# A helical minibinder on the surface of GroES

The surface covered by this binder is a patch of mostly hydrophobic strand residues, bordered by loops rich in polar and charged side chains. It belongs to the co-chaperonin GroES from Peptoniphilaceae, and the binder is an 83-residue helical protein.

Target sequence: MNLKPLEDKLVIKKIEKEETTKSGIVLPSSAKEESNMAEVIAIGKGILDDEKKKDEIQVGDKIIFSKYAGSELEVEDEKFTIIKFSDILAVIK

Starting binder sequence: SNLLELSNEQAREIFRDIVEVIRRRIEEIEEGDIEKVINMIATLYDFIRNMVEDEELRIEFFRELLEVMREFLRRLEELRENQ

At the outset, the binder's first helix lies against target I64, L89 and I92. Its second helix reaches target M37, I64, L89 and the loop bearing S66 and K67, while its N-terminal loop touches M37 and I92. Every structure and outcome described here is a model's prediction, untested by experiment.

All edits are to the binder. Each design is built from and compared with the baseline, the best design up to that point.

## The loop around target K67

The model says that A42V, T43Q and D46E together weaken the interface. In the baseline, all three positions on the second helix engage target K67: A42 packs against it, T43 hydrogen-bonds to its backbone, and D46 forms a salt bridge. T43 also touches target N36, S66 and L89. Each replacement is larger, so crowding is plausible, but the design cannot be placed reliably on the target and its contacts are unknown.

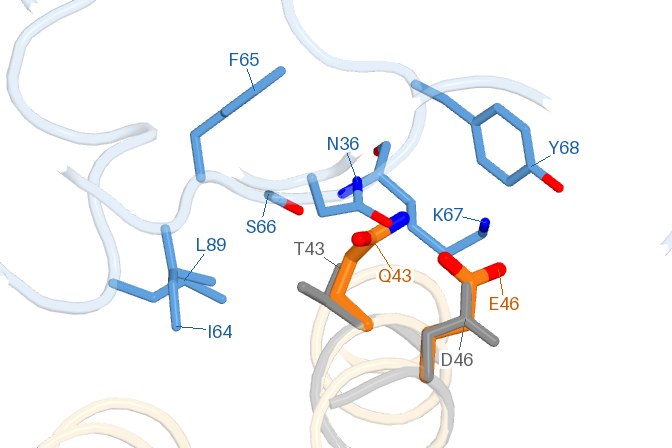
T43Q and D46E, overlaid on the earlier pose near target S66, K67 and L89, with old side chains in gray, new ones in orange and target residues in blue. Here and below, any dashes link polar atoms that lie close in one sampled model; a bond that most other predictions lack is treated as absent in the text.

Introducing D17N and T43N lowers the predicted affinity. Binder D17, on the first helix, only grazes target L89 and A90, whereas T43 is closely engaged. Asparagine can hydrogen-bond but lacks threonine's methyl group, which may matter beside a leucine. The binding geometry is again uncertain, and neither edit can be singled out.

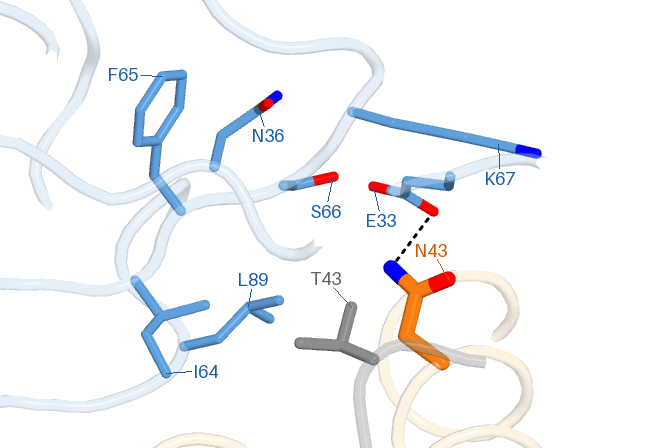
T43N beside target N36, S66, K67 and L89.

## The strand from target L89 to I92

The combination of L6F, D17Q and E77A is likely to benefit binding. In the N-terminal loop, L6 hardly reaches target I92, but the larger F6 rests on both M37 and I92, while binder L4 gives up its I92 contact. Q17, longer than aspartate and uncharged, packs against target A90 and hydrogen-bonds to the backbone of V91. Position 77, on the third helix, has no lasting contact before or after. The aromatic packing and the hydrogen bond are both plausible contributors, and all three edits enter the baseline.

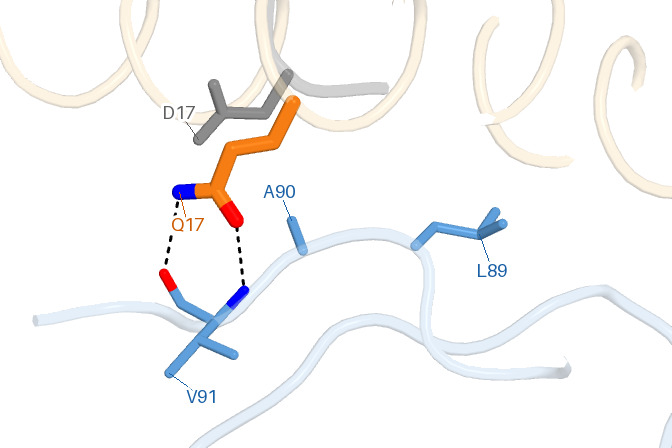
D17Q alongside target L89, A90 and V91.

Under I18M, the computed affinity moves upward. Both side chains pack against target I64 and L89 from the first helix, but with methionine a backbone-to-backbone hydrogen bond to L89 also appears. The flexible, unbranched side chain may let the two main chains settle closer together. M18 is carried forward.

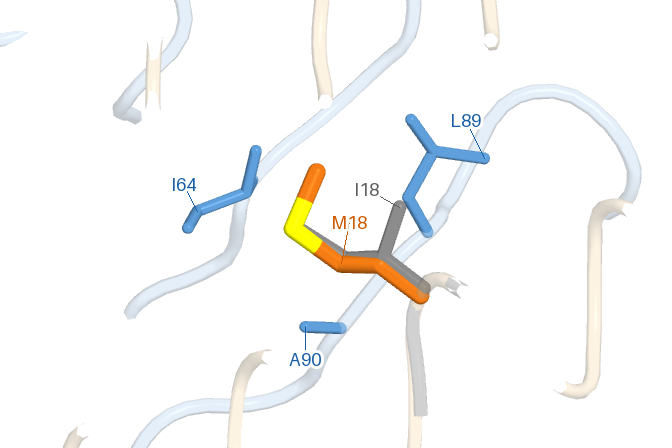
I18M with target I64, L89 and A90.

## The edge around target M37

The model says that L3P with M51Y leaves the interface about as strong as before. L3, in the N-terminal loop, touches target I15, M37 and K62, and the compact proline retains only K62. On the second helix, Y51 keeps methionine's contact with target M37 and extends to K17. Binder D46 also comes near the like-charged target E33. Gains and losses may cancel, and the baseline stands.

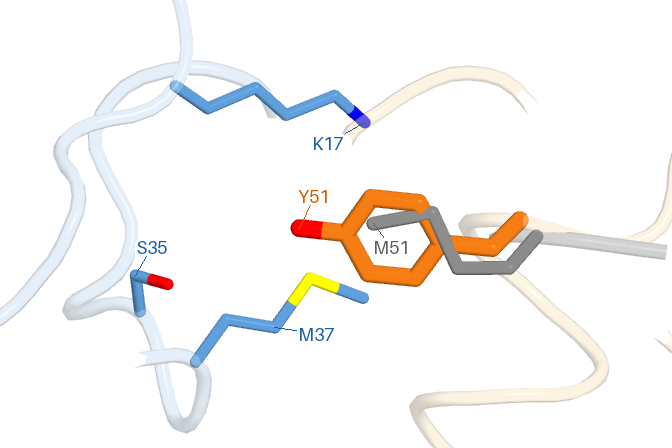
M51Y near target K17, S35 and M37.

## The second helix, from target S66 to M37

Introducing S1T, T43S and F47I sharply lowers the predicted affinity. T1 gains a contact with target K17 that serine lacked. S43 preserves the hydrogen bond to the K67 backbone, but touches target Y68 in place of S66 and L89. I47 meets target N36, abandoning phenylalanine's contact with I64.

The binder shifts as well: its A42 leaves target K67, while its K36 gains packing and a hydrogen bond with target S86 and a salt bridge with D87. These additions apparently cannot replace the lost hydrophobic packing on I64 and L89.

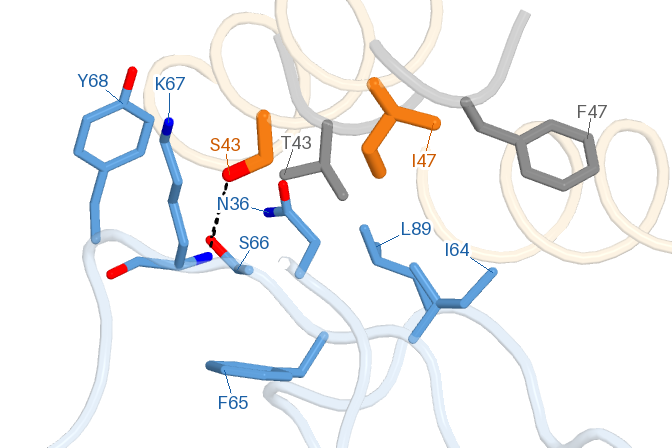
T43S and F47I among target N36, I64, S66, K67, Y68 and L89.

Taken together, N39Y, T43D and F47M are likely to be detrimental to binding. N39 lies against target K67 and Y68, whereas Y39 touches only Y68. D43 retains threonine's contacts and adds a hydrogen bond to target S66 and packing on K67. However, M47 has no stable partner, leaving target I64 without the phenylalanine ring, and binder A42 loses K67. The lost packing could explain the result, as could the cost of partly burying a carboxylate.

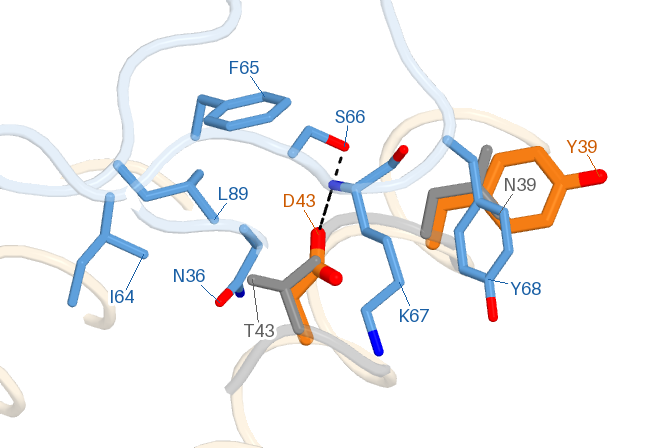
T43D and N39Y near target S66, K67, Y68 and L89.

Under K36D and M51Q, the modelled affinity rises. Binder position 36 only brushes target S66 with either side chain, and Q51 packs against target M37 as methionine did. The contacts therefore do not explain the gain. Both edits join the baseline.

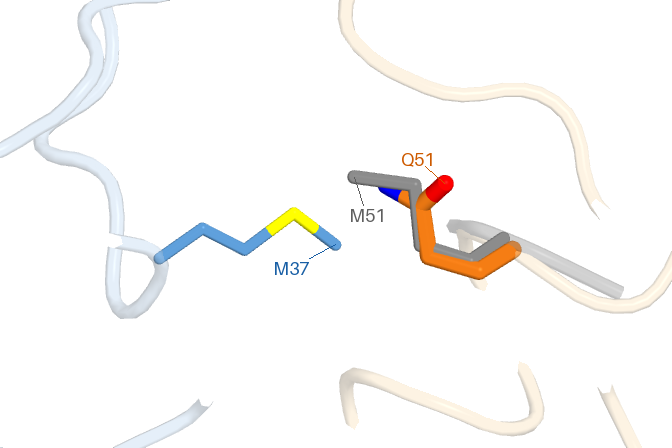
M51Q next to target M37.

The model says that M40L greatly weakens the interface. M40 rests on target L89, and leucine keeps that contact while adding S66. Elsewhere, binder I22 reaches L89 and binder R25 hydrogen-bonds to the backbone of target S86. The loss comes despite these extra contacts and belongs to this edit alone. One inference is that the site suits a slender, flexible chain, and that a branched one forces a poorer fit.

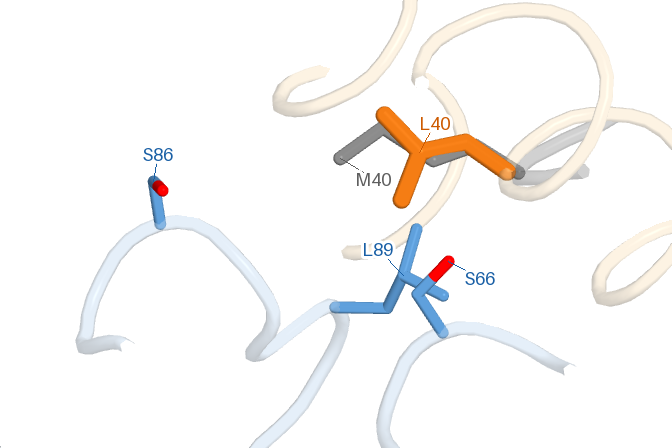
M40L with target S66, S86 and L89.

## The rim near target K17

Introducing N2P and M69R raises the predicted affinity. N2 has no persistent contact, and P2 only skims target K17. Its neighbours do more: the backbone of binder S1 now hydrogen-bonds to K17, and binder L3 gains packing on target K17 and M37. Proline restricts backbone motion and may hold the terminus in a useful shape. Position 69, on the third helix, remains without a steady target partner, though an indirect effect cannot be excluded. Both edits are kept.

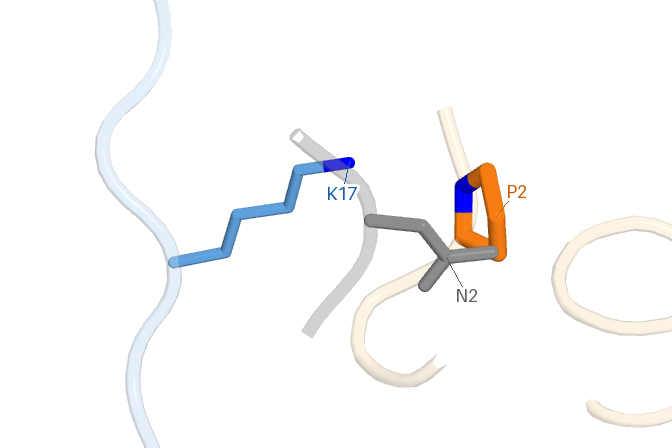
N2P beside target K17.

## Target K67 and L89 opposite the second helix

A42D is likely to be neutral for binding. In this baseline, alanine scarcely touches target K67, whereas aspartate packs against it and forms a salt bridge. Meanwhile, binder S1 loses its hydrogen bond to target K17. Exposed salt bridges often yield little because both charges are already well hydrated, and K67 already has binder D46 as a partner. The edit is not retained.

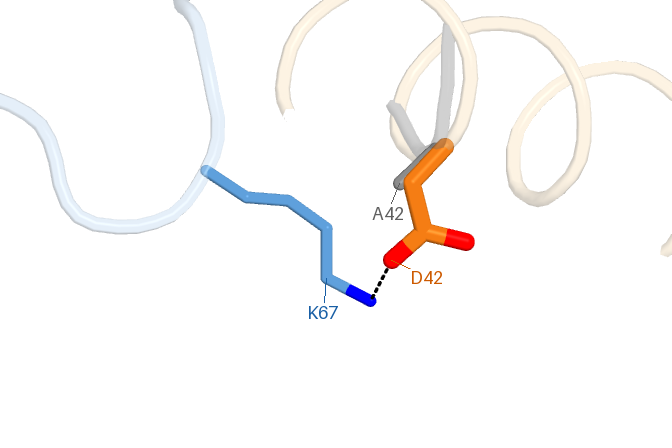
A42D facing target K67.

Under M40Y and T43A, the computed affinity falls steeply. Y40 keeps methionine's contact with target L89, adds S66 and hydrogen-bonds to the backbone of S86. A43 retains only S66, losing target N36, L89 and the hydrogen bond to the K67 backbone, which needs a polar side chain. Binder A42 gains packing on K67, but M18 loses its backbone hydrogen bond to L89. Removing the threonine hydroxyl and widening position 40 may both contribute.

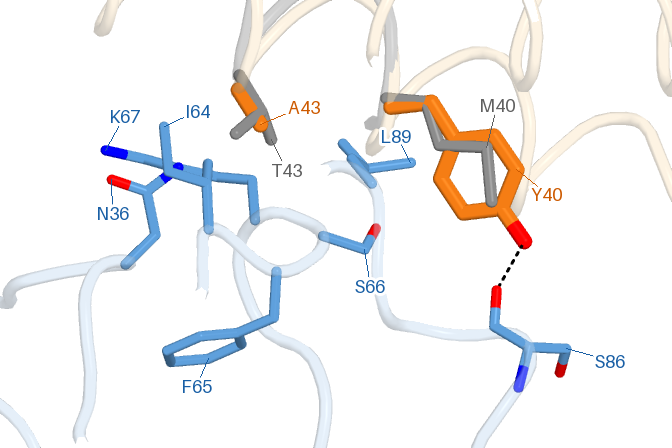
T43A and M40Y among target N36, S66, K67, S86 and L89.

## The margins of the interface

The model says that A11S with I41V leaves the interface essentially intact. These positions, on the first and second helices, make no sustained target contact before or after. Adding a hydroxyl and removing a methyl group there appear to be tolerated, and the baseline is unchanged.

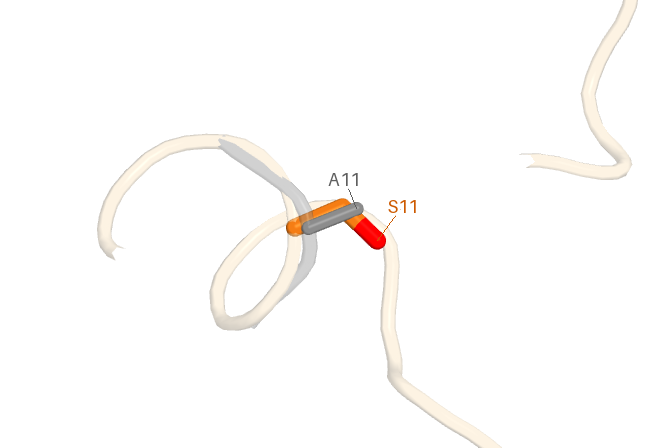
A11S, with no target residue near enough to show.

Introducing E9R and R70A keeps the predicted affinity about level. One edit reverses a charge on the first helix and the other removes a charge from the third. Neither position engages the target in either form, which probably explains the indifference. Neither edit is kept.

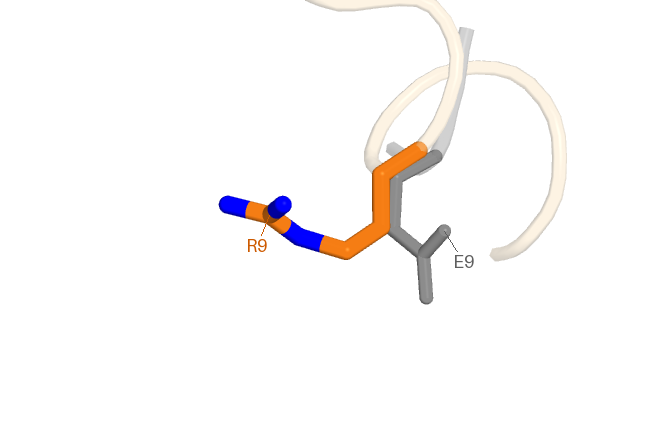
E9R, with no target residue within drawing range.

Pairing I41V with A42D is likely to make little difference to binding. Position 41 still has no steady target contact, and D42 again turns alanine's glancing touch on target K67 into packing and a salt bridge. This time the S1 hydrogen bond is not lost, suggesting that the extra salt bridge is itself worth little. The baseline stays.

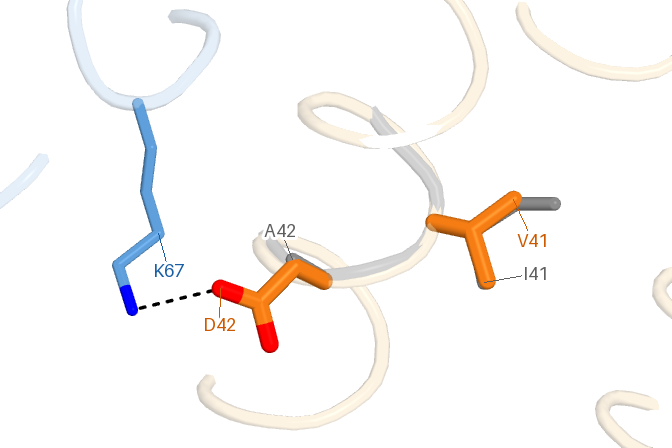
A42D and I41V, shown with target K67.

Under E13D, the modelled affinity hardly moves. E13, on the first helix, has no regular target partner, and the shorter aspartate merely grazes target V91 and K93. Binder Q10 gains a hydrogen bond to the K93 backbone, but this peripheral contact brings no clear advantage, and the edit is left out.

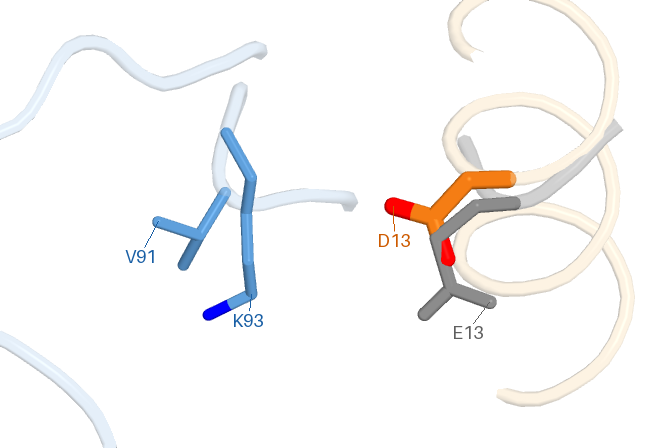
E13D near target V91 and K93.

## The complete interface

The best design carries N2P, L6F, D17Q, I18M, K36D, M51Q, M69R and E77A. It is predicted to bind far better than the starting design, with a confidently modelled interface.

Final binder sequence: SPLLEFSNEQAREIFRQMVEVIRRRIEEIEEGDIEDVINMIATLYDFIRNQVEDEELRIEFFRELLEVRREFLRRLAELRENQ

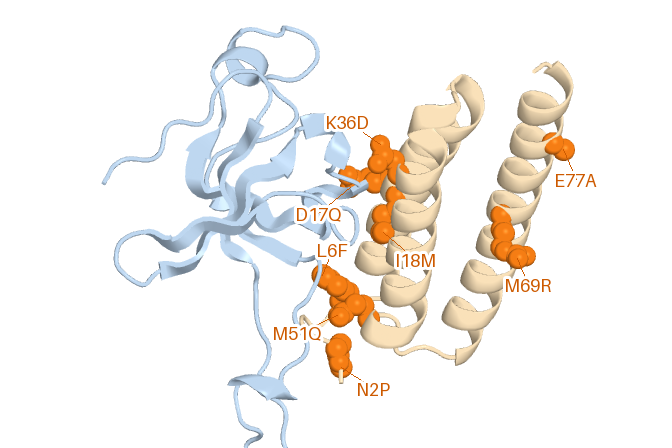
The final complex, with the target in pale blue, the binder in pale orange and side chains that differ from the start as orange spheres.

## What this surface wants from a binder

The predictions favor hydrophobic cover for target I64, L89, M37 and I92. Binder M18, V21 and M40 meet L89, M18 and F47 meet I64, L3 and F6 meet M37, and F6 and I14 meet I92. Flexible methionine is preferred to isoleucine at position 18 and to leucine at 40, the clearest lessons because each edit is tested alone.

Polar contacts with the target backbone accompany this packing: binder Q17 to V91, the M18 main chain to L89, T43 to K67, and the S1 main chain to K17, perhaps helped by P2. Binder D46 supplies a salt bridge to target K67, and position 51 accepts a polar glutamine against target M37.

The predictions argue against branched or bulky residues at position 40 and against replacing T43 or F47. Every design that changes either of the latter two fares worse, although always with other edits present. A second acid beside target K67 offers no evident gain, and additional contacts are not expected to help when they disturb the central fit.